# Designing a minibinder against YpeA

The target is the YpeA protein from Alphaproteobacteria, in a sequence that may represent a single domain.

Target sequence: MSDTEHPTHDIDILQGLRPADRMLAAQGYWDAFARKLRYPLGPECKATAFIGRVLDPGHAISAIARDGTFLGVAGFKTPDGAFVGGGLRDLAAVYGWVGACWRGIAVSALERPCESGVLLMDGIFVMPEARGRGVGTALLAAIERRAAEAGLARIRLDVIDTNPRARALYEREGFKQVATTSLGPLAPVFGFSHAAQMSKAVRQ

Starting binder sequence: SEEFIEEFVKKNLSPKGRKRFRASFKKFKKFAREFLEEVGENSPILYSFMLSIFFLIFFPIEAYTDEEEYDD

Modelled complex:
């Protein structure tokens, strides 16, 4: 196999997210996590509006081609904040007060605690036309560097049973399964049956 | 009432499950307080309803979680 040519989409890693990429990142976050967030945040049009409203670029890492084309984004949570946060008023602005009530309760019940020393990765979204070019691997490496620079000991994430390609990437990159969540009778509500919690130690 | 919840959690959840519950419950309480303040309702009935929804979501997920410890 010949060496990778240097096409118009050479990968640059950006700490954060450019303002121009905000809505692409919101759509990508929804697409990557749609089944997990389906009922707290659905339908899609409201979910992308909410995510776009509340995104924190300070908890994102993005991949950009040499020509400036957005290739993908990884969002994460640390003890200081999260990529997708927001509060009651953000929910109410998008969903109304009744919608904000039950959706806020669901989000609070589903939220994973961010332990001291841990980066919780929400996941990686890669633009369809940029897939198969190492963007996911580059974003994972950048997440690991970010965790190391912040003095964090571990990276943790969930991967749902309907996303075997993401799991394969994480396993290849050294993540190991540390727990399994089964939704049981709630599976039809969320659109998946099992989620694997995976973890990797950060090299200091 | 919160004392009852704490005793139930101590009896029925693992140490990891107790951590998850306390973190989620802390966020729920903050959210519920903010919601009740915004709608102008200081209603124990509405709070109890919100709490019931929280439990209906949290505990089935926790009951099905398989916390296997895999090698690093």
């Amino acid at each position: 196999m010949s060496d990778t040519e240097h096409p118009t989409h050479d990968i640059d890693i950006l700490q954060g997210l450019r303002p121009a990429d905000r809505m692409l990142a919101a759509q990508g976050y929804w697409d990557a996590f749609a089944r997990k967030l389906r009922y707290p945040l659905g339908p899609e049009c409201k979910a992308t509006a909410f995510i776009g409203r509340v995104l924190d670029p300070g908890h994102a890492i993005s991949a950009i081609a040499r020509d400036g084309t957005f290739l993908g984004v990884a969002g994460f949570k640390t003890p200081d904040g999260a990529f997708v946060g927001g509060g009651l008023r953000d929910l109410a602005a998008v969903y109304g007060w009744v919608g904000a009530c039950w959706r806020g309760i669901a989000v609070s019940a589903l939220e994973r605690p961010c332990e001291s020393g841990v980066l919780l990765m929400d996941g990686i979204f890669v633009m369809p036309e940029a897939r198969g070019r190492g963007v996911g691997t580059a974003l994972l490496a950048a997440i690991e560097r970010r965790a190391a620079e912040a003095g964090l000991a571990r990276i943790r994430l969930d991967v749902i049973d309907t996303n075997p390609r993401a799991r394969a990437l994480y396993e290849r990159e050294g993540f190991k399964q540390v727990a399994t969540t089964s939704l049981g009778p709630l599976a039809p509500v969320f659109g998946f049956s099992h989620a694997a919690q995976m973890s990797k130690a950060v090299r200091q | 009432s919160e004392e009852f919840i704490e005793e139930f959690v101590k009896k029925n959840l693992s140490p990891k499950g107790r951590k998850r519950f306390r973190a989620s419950f802390k966020k729920f309480k903050k959210f519920a307080r903010e919601f009740l303040e915004e709608v102008g309702e200081n209603s124990p009935i509405l709070y109890s309803f919100m709490l019931s929804i929280f439990f209906l979501i949290f505990f089935p997920i926790e009951a099905y979680t398989d916390e296997e410890e895999y090698d690093d």

The site on YpeA combines a largely hydrophobic helical surface, including L88, W97, C101, I105 and A109, with a strand running from Q177 to S182 and the loop that follows it. The 72-residue starting binder lays its second and third helices against the hydrophobic surface and pairs a short strand with the target's strand.

All structures and effects on binding described here are computed, and none has been measured. Each round makes substitutions in the template, meaning the best design so far, and is judged against it. Substitutions are always in the binder.

## Round 1: E38D, F49L, E69D

Together, these substitutions are predicted to be harmful. In helix 2, E38 packs against target L88 and W97 and forms a salt bridge with target R89. Aspartate keeps the charge but may be too short to do both jobs. F49 has no stable target contact, and E69 only grazes target V178. The variant cannot be placed reliably on the target, so its contacts are unknown.

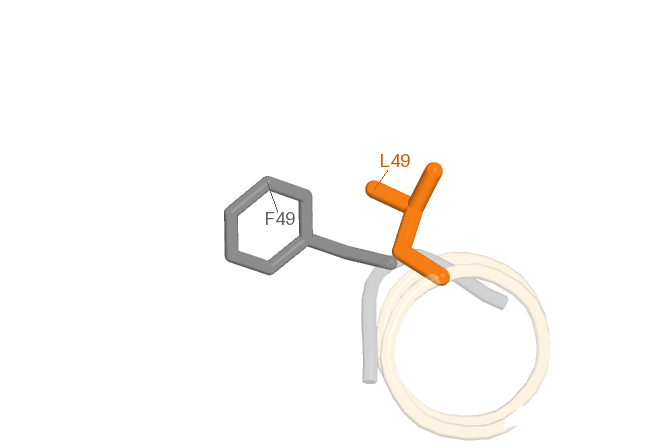
F49L overlaid on the template's pose, with the old side chain gray and the new one orange; target residues, blue in other close-ups, are too distant to appear. Dashes in these pictures mark polar contacts in a single prediction; only those that persist from model to model count as bonds in the text.

## Round 2: M50Y, D66T

Predicted affinity falls. M50, in helix 3, rests against target C101 and I105, where a rigid tyrosine may fit less easily than flexible methionine. D66 bonds to target T180 through its backbone, as threonine could in principle, but no dependable model of the complex emerges to check this.

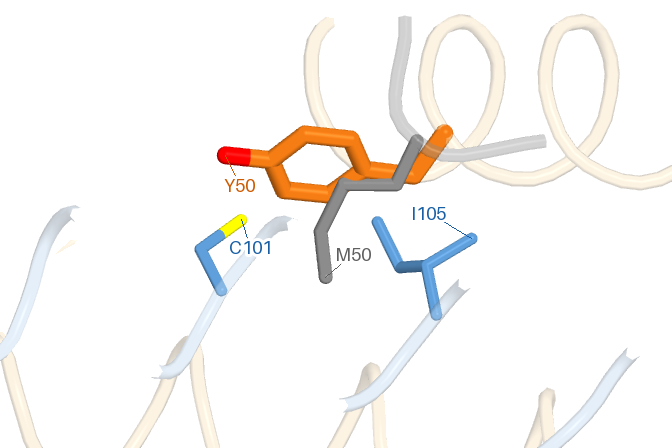
M50Y overlaid on the template's pose, beside target C101 and I105.

## Round 3: F35A, M50F

This pair is predicted to be deleterious, and the binding geometry is uncertain. Alanine removes the helix 2 ring that covers target L88, W97 and C101, while position 50 again receives an aromatic group. Lost packing, crowding or both could be responsible.

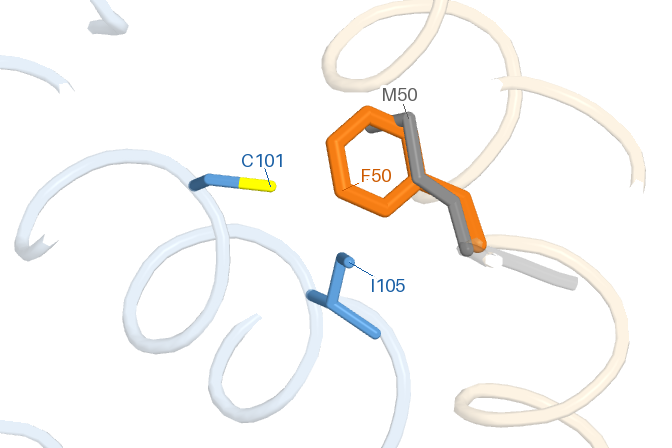
M50F superimposed on the template's pose, with target C101 and I105.

## Round 4: I53S, D72L

Predicted binding is reduced, with no convincing arrangement of the complex. In the template, I53 of helix 3 contacts target I105, and the terminal D72 forms a salt bridge with target R154. Serine offers little hydrophobic surface and leucine has no charge, so either change could cost an interaction.

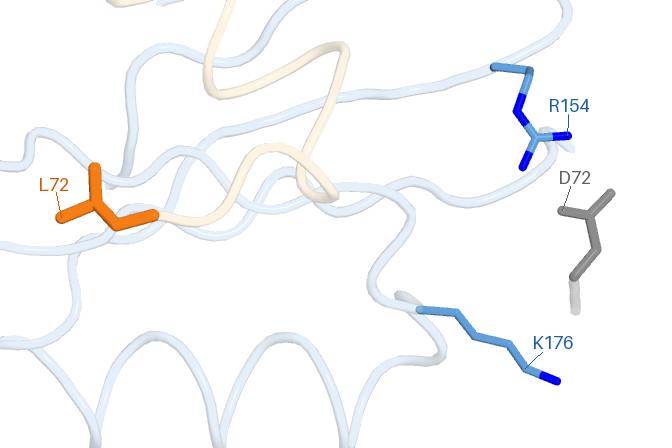
D72L overlaid on the template's pose, near target R154 and K176.

## Round 5: F28I, E34D, E38L

These helix 2 substitutions are predicted to be damaging. They remove the F28 ring from target I105 and the E38 charge from target R89, while shortening E34, which only brushes target L88. The first two seem the likelier causes, although the variant's placement is too uncertain to tell.

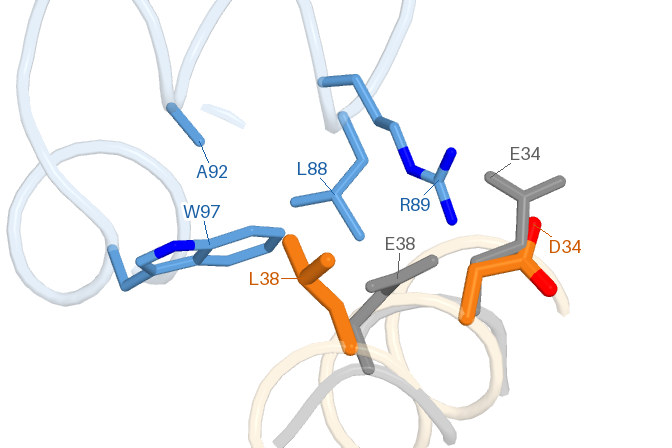
E38L and E34D on the template's pose, with target L88, R89, A92 and W97.

## Round 6: S24Q, F28W

Predicted affinity falls, so the starting design remains the template. In helix 2, S24 hydrogen-bonds to the backbone of target S108 and E111, and F28 lies against target I105. Both replacements are larger and might disturb this close approach, but no reliable bound structure shows their contacts.

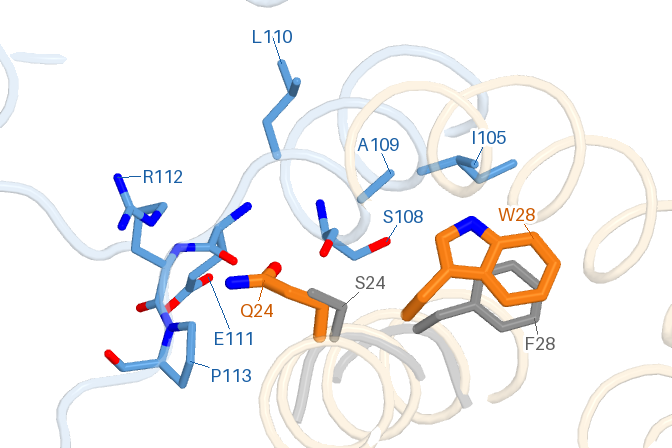
S24Q and F28W on the template's pose, with target I105 and S108 through P113.

## Round 7: P60Y, Y64N

Predicted binding is greatly improved, and this variant becomes the template. Near the end of helix 3, P60 touches only target L186. Y60 keeps that contact, packs against target L183 and hydrogen-bonds to its backbone. Tyrosine suits such a loop, offering a ring to the leucines and a hydroxyl to exposed backbone.

N64 gives up the packing of Y64 against target S182, G184 and P185 but retains the backbone bond to S182. Elsewhere, binder I61 gains target L110, while some helix 2 contacts disappear. A better grip on the loop plausibly explains the gain, though neither substitution is tested alone.

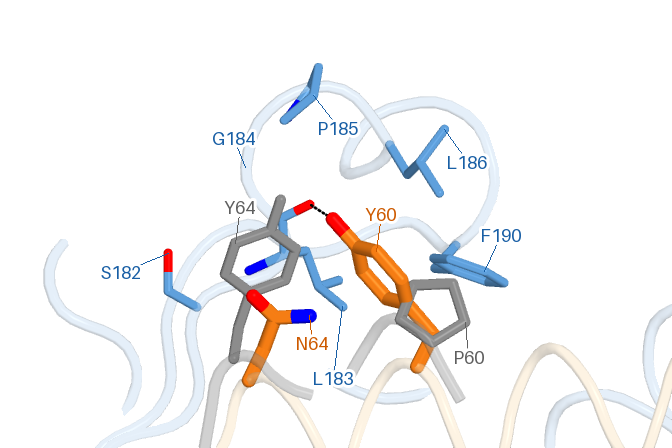
P60Y and Y64N beside target S182 through L186 and F190.

## Round 8: V39T, I53M, D72N

The combination is predicted to be beneficial, and all three substitutions carry forward. T39 in helix 2 meets target W97, whereas V39 has no lasting contact. The longer, flexible M53 keeps isoleucine's contact with target I105 and also reaches W102. Position 72 is already disengaged in this template and stays so as asparagine. Added packing on the helical surface is therefore a reasonable explanation.

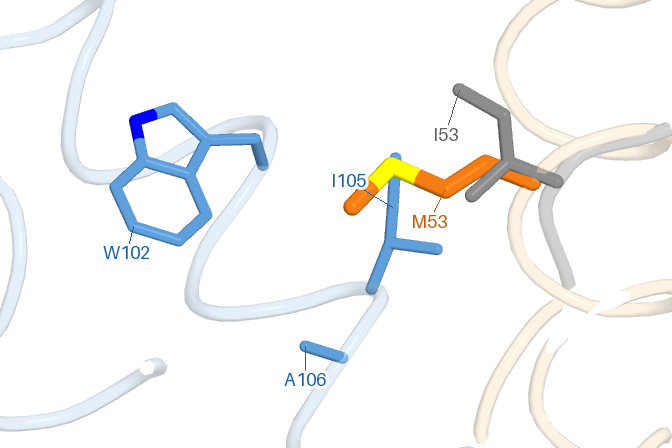
I53M with target W102, I105 and A106.

## Round 9: D66K, E68Y

Predicted affinity rises, and both substitutions enter the template. These strand positions keep their backbone bonds, 66 to target T180 and 68 to target V178. Y68 trades glutamate's hydrogen bond to target Q177 for broader packing across Q177, V178 and A179. Meanwhile, binder F28 gains target S108, and binder F31 and M53 lose some packing. The pair also makes an acidic stretch less negative, so the benefit cannot be assigned to the ring alone.

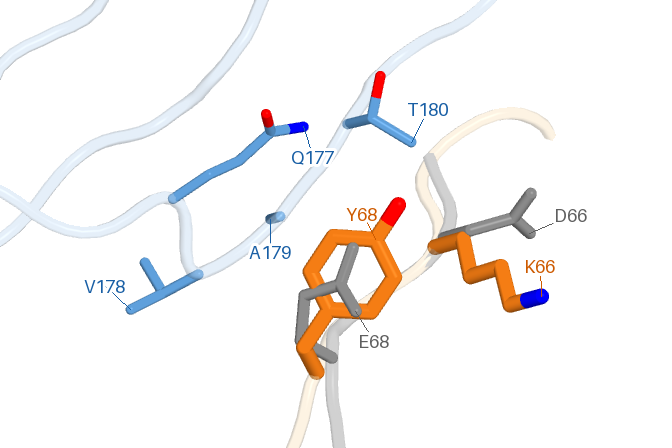
E68Y and D66K along target Q177, V178, A179 and T180.

## Round 10: A63K, E67D

These changes are predicted to be neutral, and the template is retained. Position 63 in helix 3 makes no persistent target contact as alanine or lysine. Either acid at strand position 67 merely skims target V178 and A179. Such peripheral side chains probably contribute little.

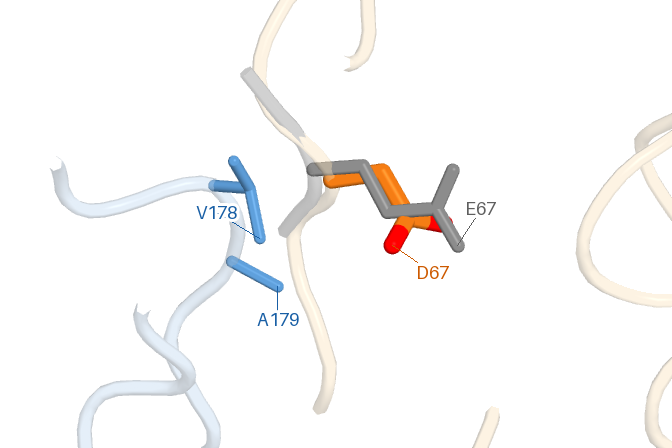
E67D near target V178 and A179.

## Round 11: F4A, S24K

Predicted binding is reduced. S24 makes only glancing contacts in this template, whereas K24 hydrogen-bonds to the backbone of target A109 and E111 and packs against E111 and P113. These gains do not explain the result. Position 4 in helix 1 has no steady target contact either way, but losing its ring might destabilize the binder's own fold.

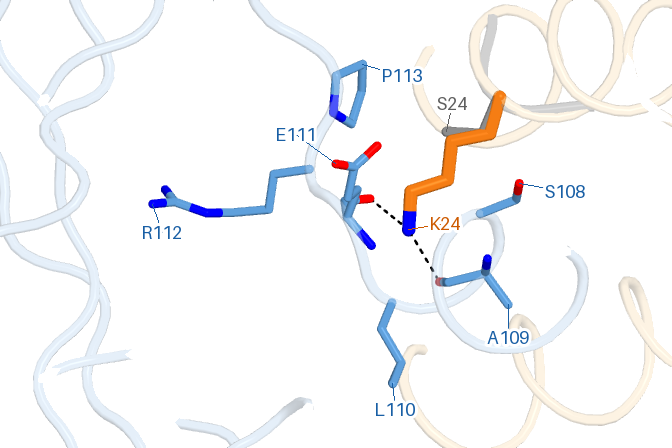
S24K beside target S108 through P113.

## Round 12: F35L, E38I

This pair is predicted to be strongly deleterious. L35 still touches target L88 and C101 but, unlike phenylalanine, misses W97. I38 preserves packing against target L88 and W97 but cannot form the salt bridge to R89. Binder T39 also loses target W97. Along with rounds 1, 3 and 5, this suggests that the patch needs reach and charge as well as hydrophobicity.

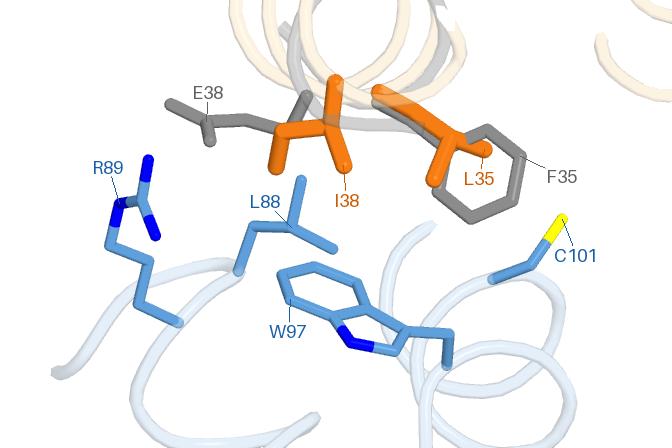
F35L and E38I with target L88, R89, W97 and C101.

## Round 13: R20M, Y68E

The substitutions are predicted to be harmful. In helix 2, M20 contacts target R112 and E115 in place of arginine's partner, P113, and binder K27 loses its salt bridge to target E111. E68 gives up packing on target A179 but adds hydrogen bonds to Q177 and T180. The cost could arise in either region.

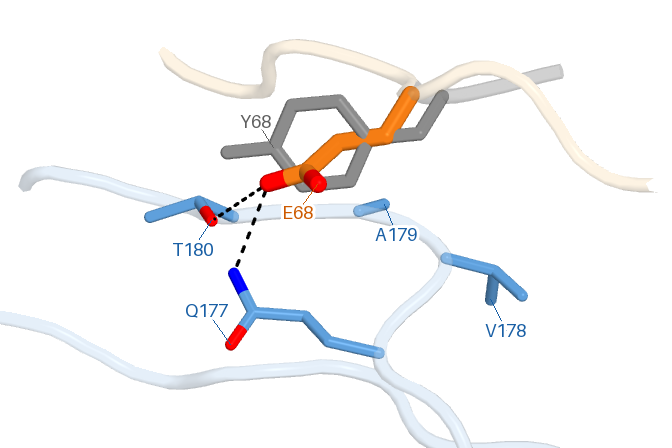
Y68E against target Q177 through T180.

## Round 14: K16R, N64I

Predicted affinity falls. K16 in helix 2 sits near the like-charged target R156, while R16 has no regular contact. I64 packs against target L186 but lacks the backbone bond that N64 makes to S182. The binder shifts, and its Y60 loses the hydrogen bond to target L183. The new hydrophobic contact may come at the expense of these polar anchors.

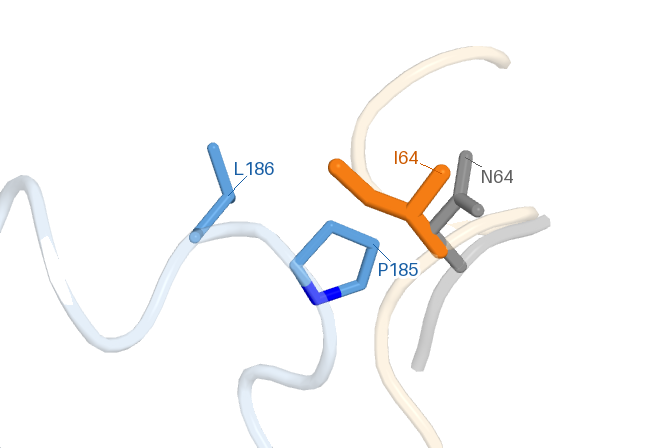
N64I near target P185 and L186, with the old binder overlaid on the new pose.

## Round 15: I57P, Y60F

These substitutions are predicted to be severely damaging, and no trustworthy bound arrangement is found. I57 packs against target A109 from within helix 3, which proline is likely to distort. Phenylalanine lacks the hydroxyl with which Y60 can bond to the backbone of target L183. The two effects cannot be separated.

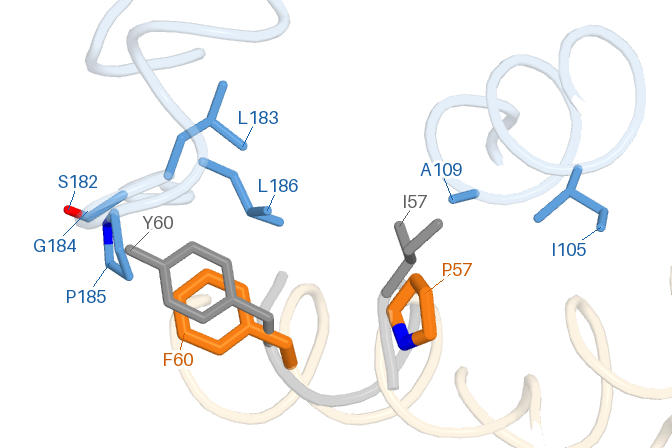
Y60F and I57P with target I105, A109 and S182 through L186.

## Round 16: Y68E, Y70E

Predicted binding is essentially unchanged, so the template stays. E68 packs less broadly than tyrosine but keeps the backbone bond to target V178 and hydrogen-bonds to Q177. In the following loop, E70 loses tyrosine's contact with target V178. The two rings thus appear replaceable, hinting that R20M matters in round 13 and D66K in round 9, though neither is isolated.

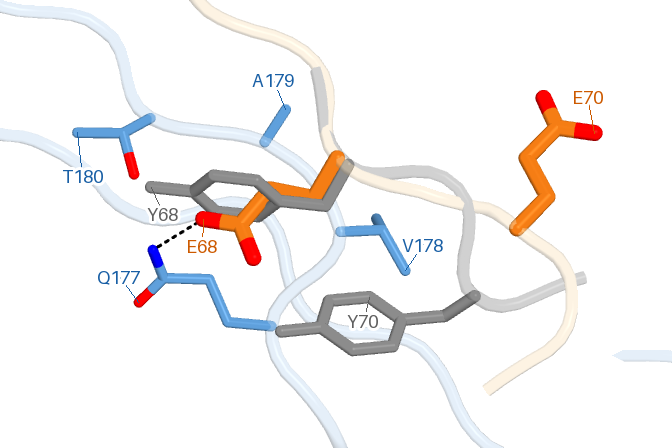
Y68E and Y70E alongside target Q177 through T180.

## Round 17: F58V, E67T

The pair is predicted to be deleterious. In helix 3, V58 packs against target A109, which F58 scarcely reaches, and T67 remains as peripheral as glutamate. The contacts offer no explanation, although the lost ring might support the binder's fold.

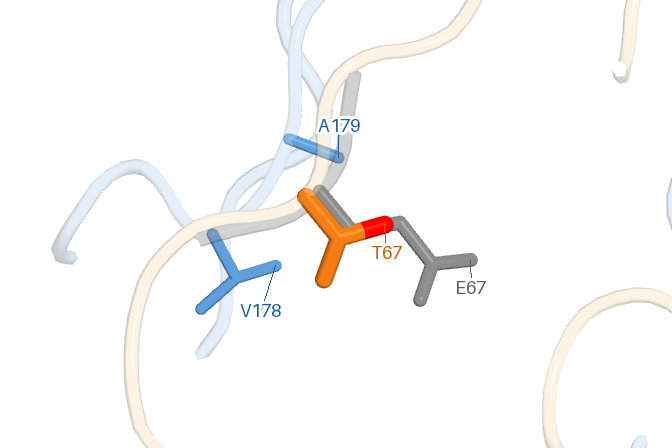
E67T near target V178 and A179.

## The resulting design

The best design comes from round 9 and carries V39T, I53M, P60Y, Y64N, D66K, E68Y and D72N. Its interface is modelled with confidence, and its predicted binding is greatly improved over the start.

Final binder sequence: SEEFIEEFVKKNLSPKGRKRFRASFKKFKKFAREFLEETGENSPILYSFMLSMFFLIFFYIEANTKEYEYDN

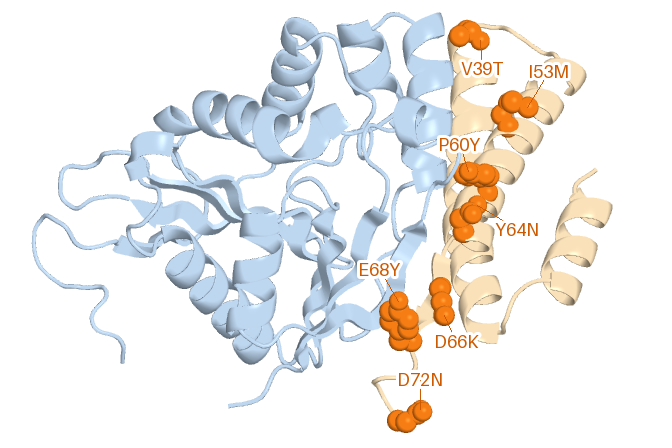
The final complex, with the target pale blue, the binder pale orange and side chains that differ from the start as orange spheres.

## What YpeA wants from a binder

The predictions favor broad hydrophobic coverage of target L88, W97, C101, I105 and A109. The binder supplies it with aromatic F28, F31, F35 and F54, flexible M50 and M53, and aliphatic I57. At the edge, binder T39 touches target W97, and E38 has the length and charge to pair with target R89. Binder R20 and K27 engage target P113 and E111.

At the target's strand and adjoining loop, the predictions favor tyrosine at binder position 60 together with asparagine at 64, followed by backbone pairing through 66 and 68. Side chains at 63, 67, 68 and 70 show some latitude.

Because substitutions are tested in groups, the warnings are provisional. The predictions argue against shrinking F35, replacing F28 or E38, putting a ring at 50, serine at 53 or proline at 57, and giving up the hydrogen bonds at 60 and 64. They also suggest caution in trimming F4 or F58, however little these binder residues touch the target.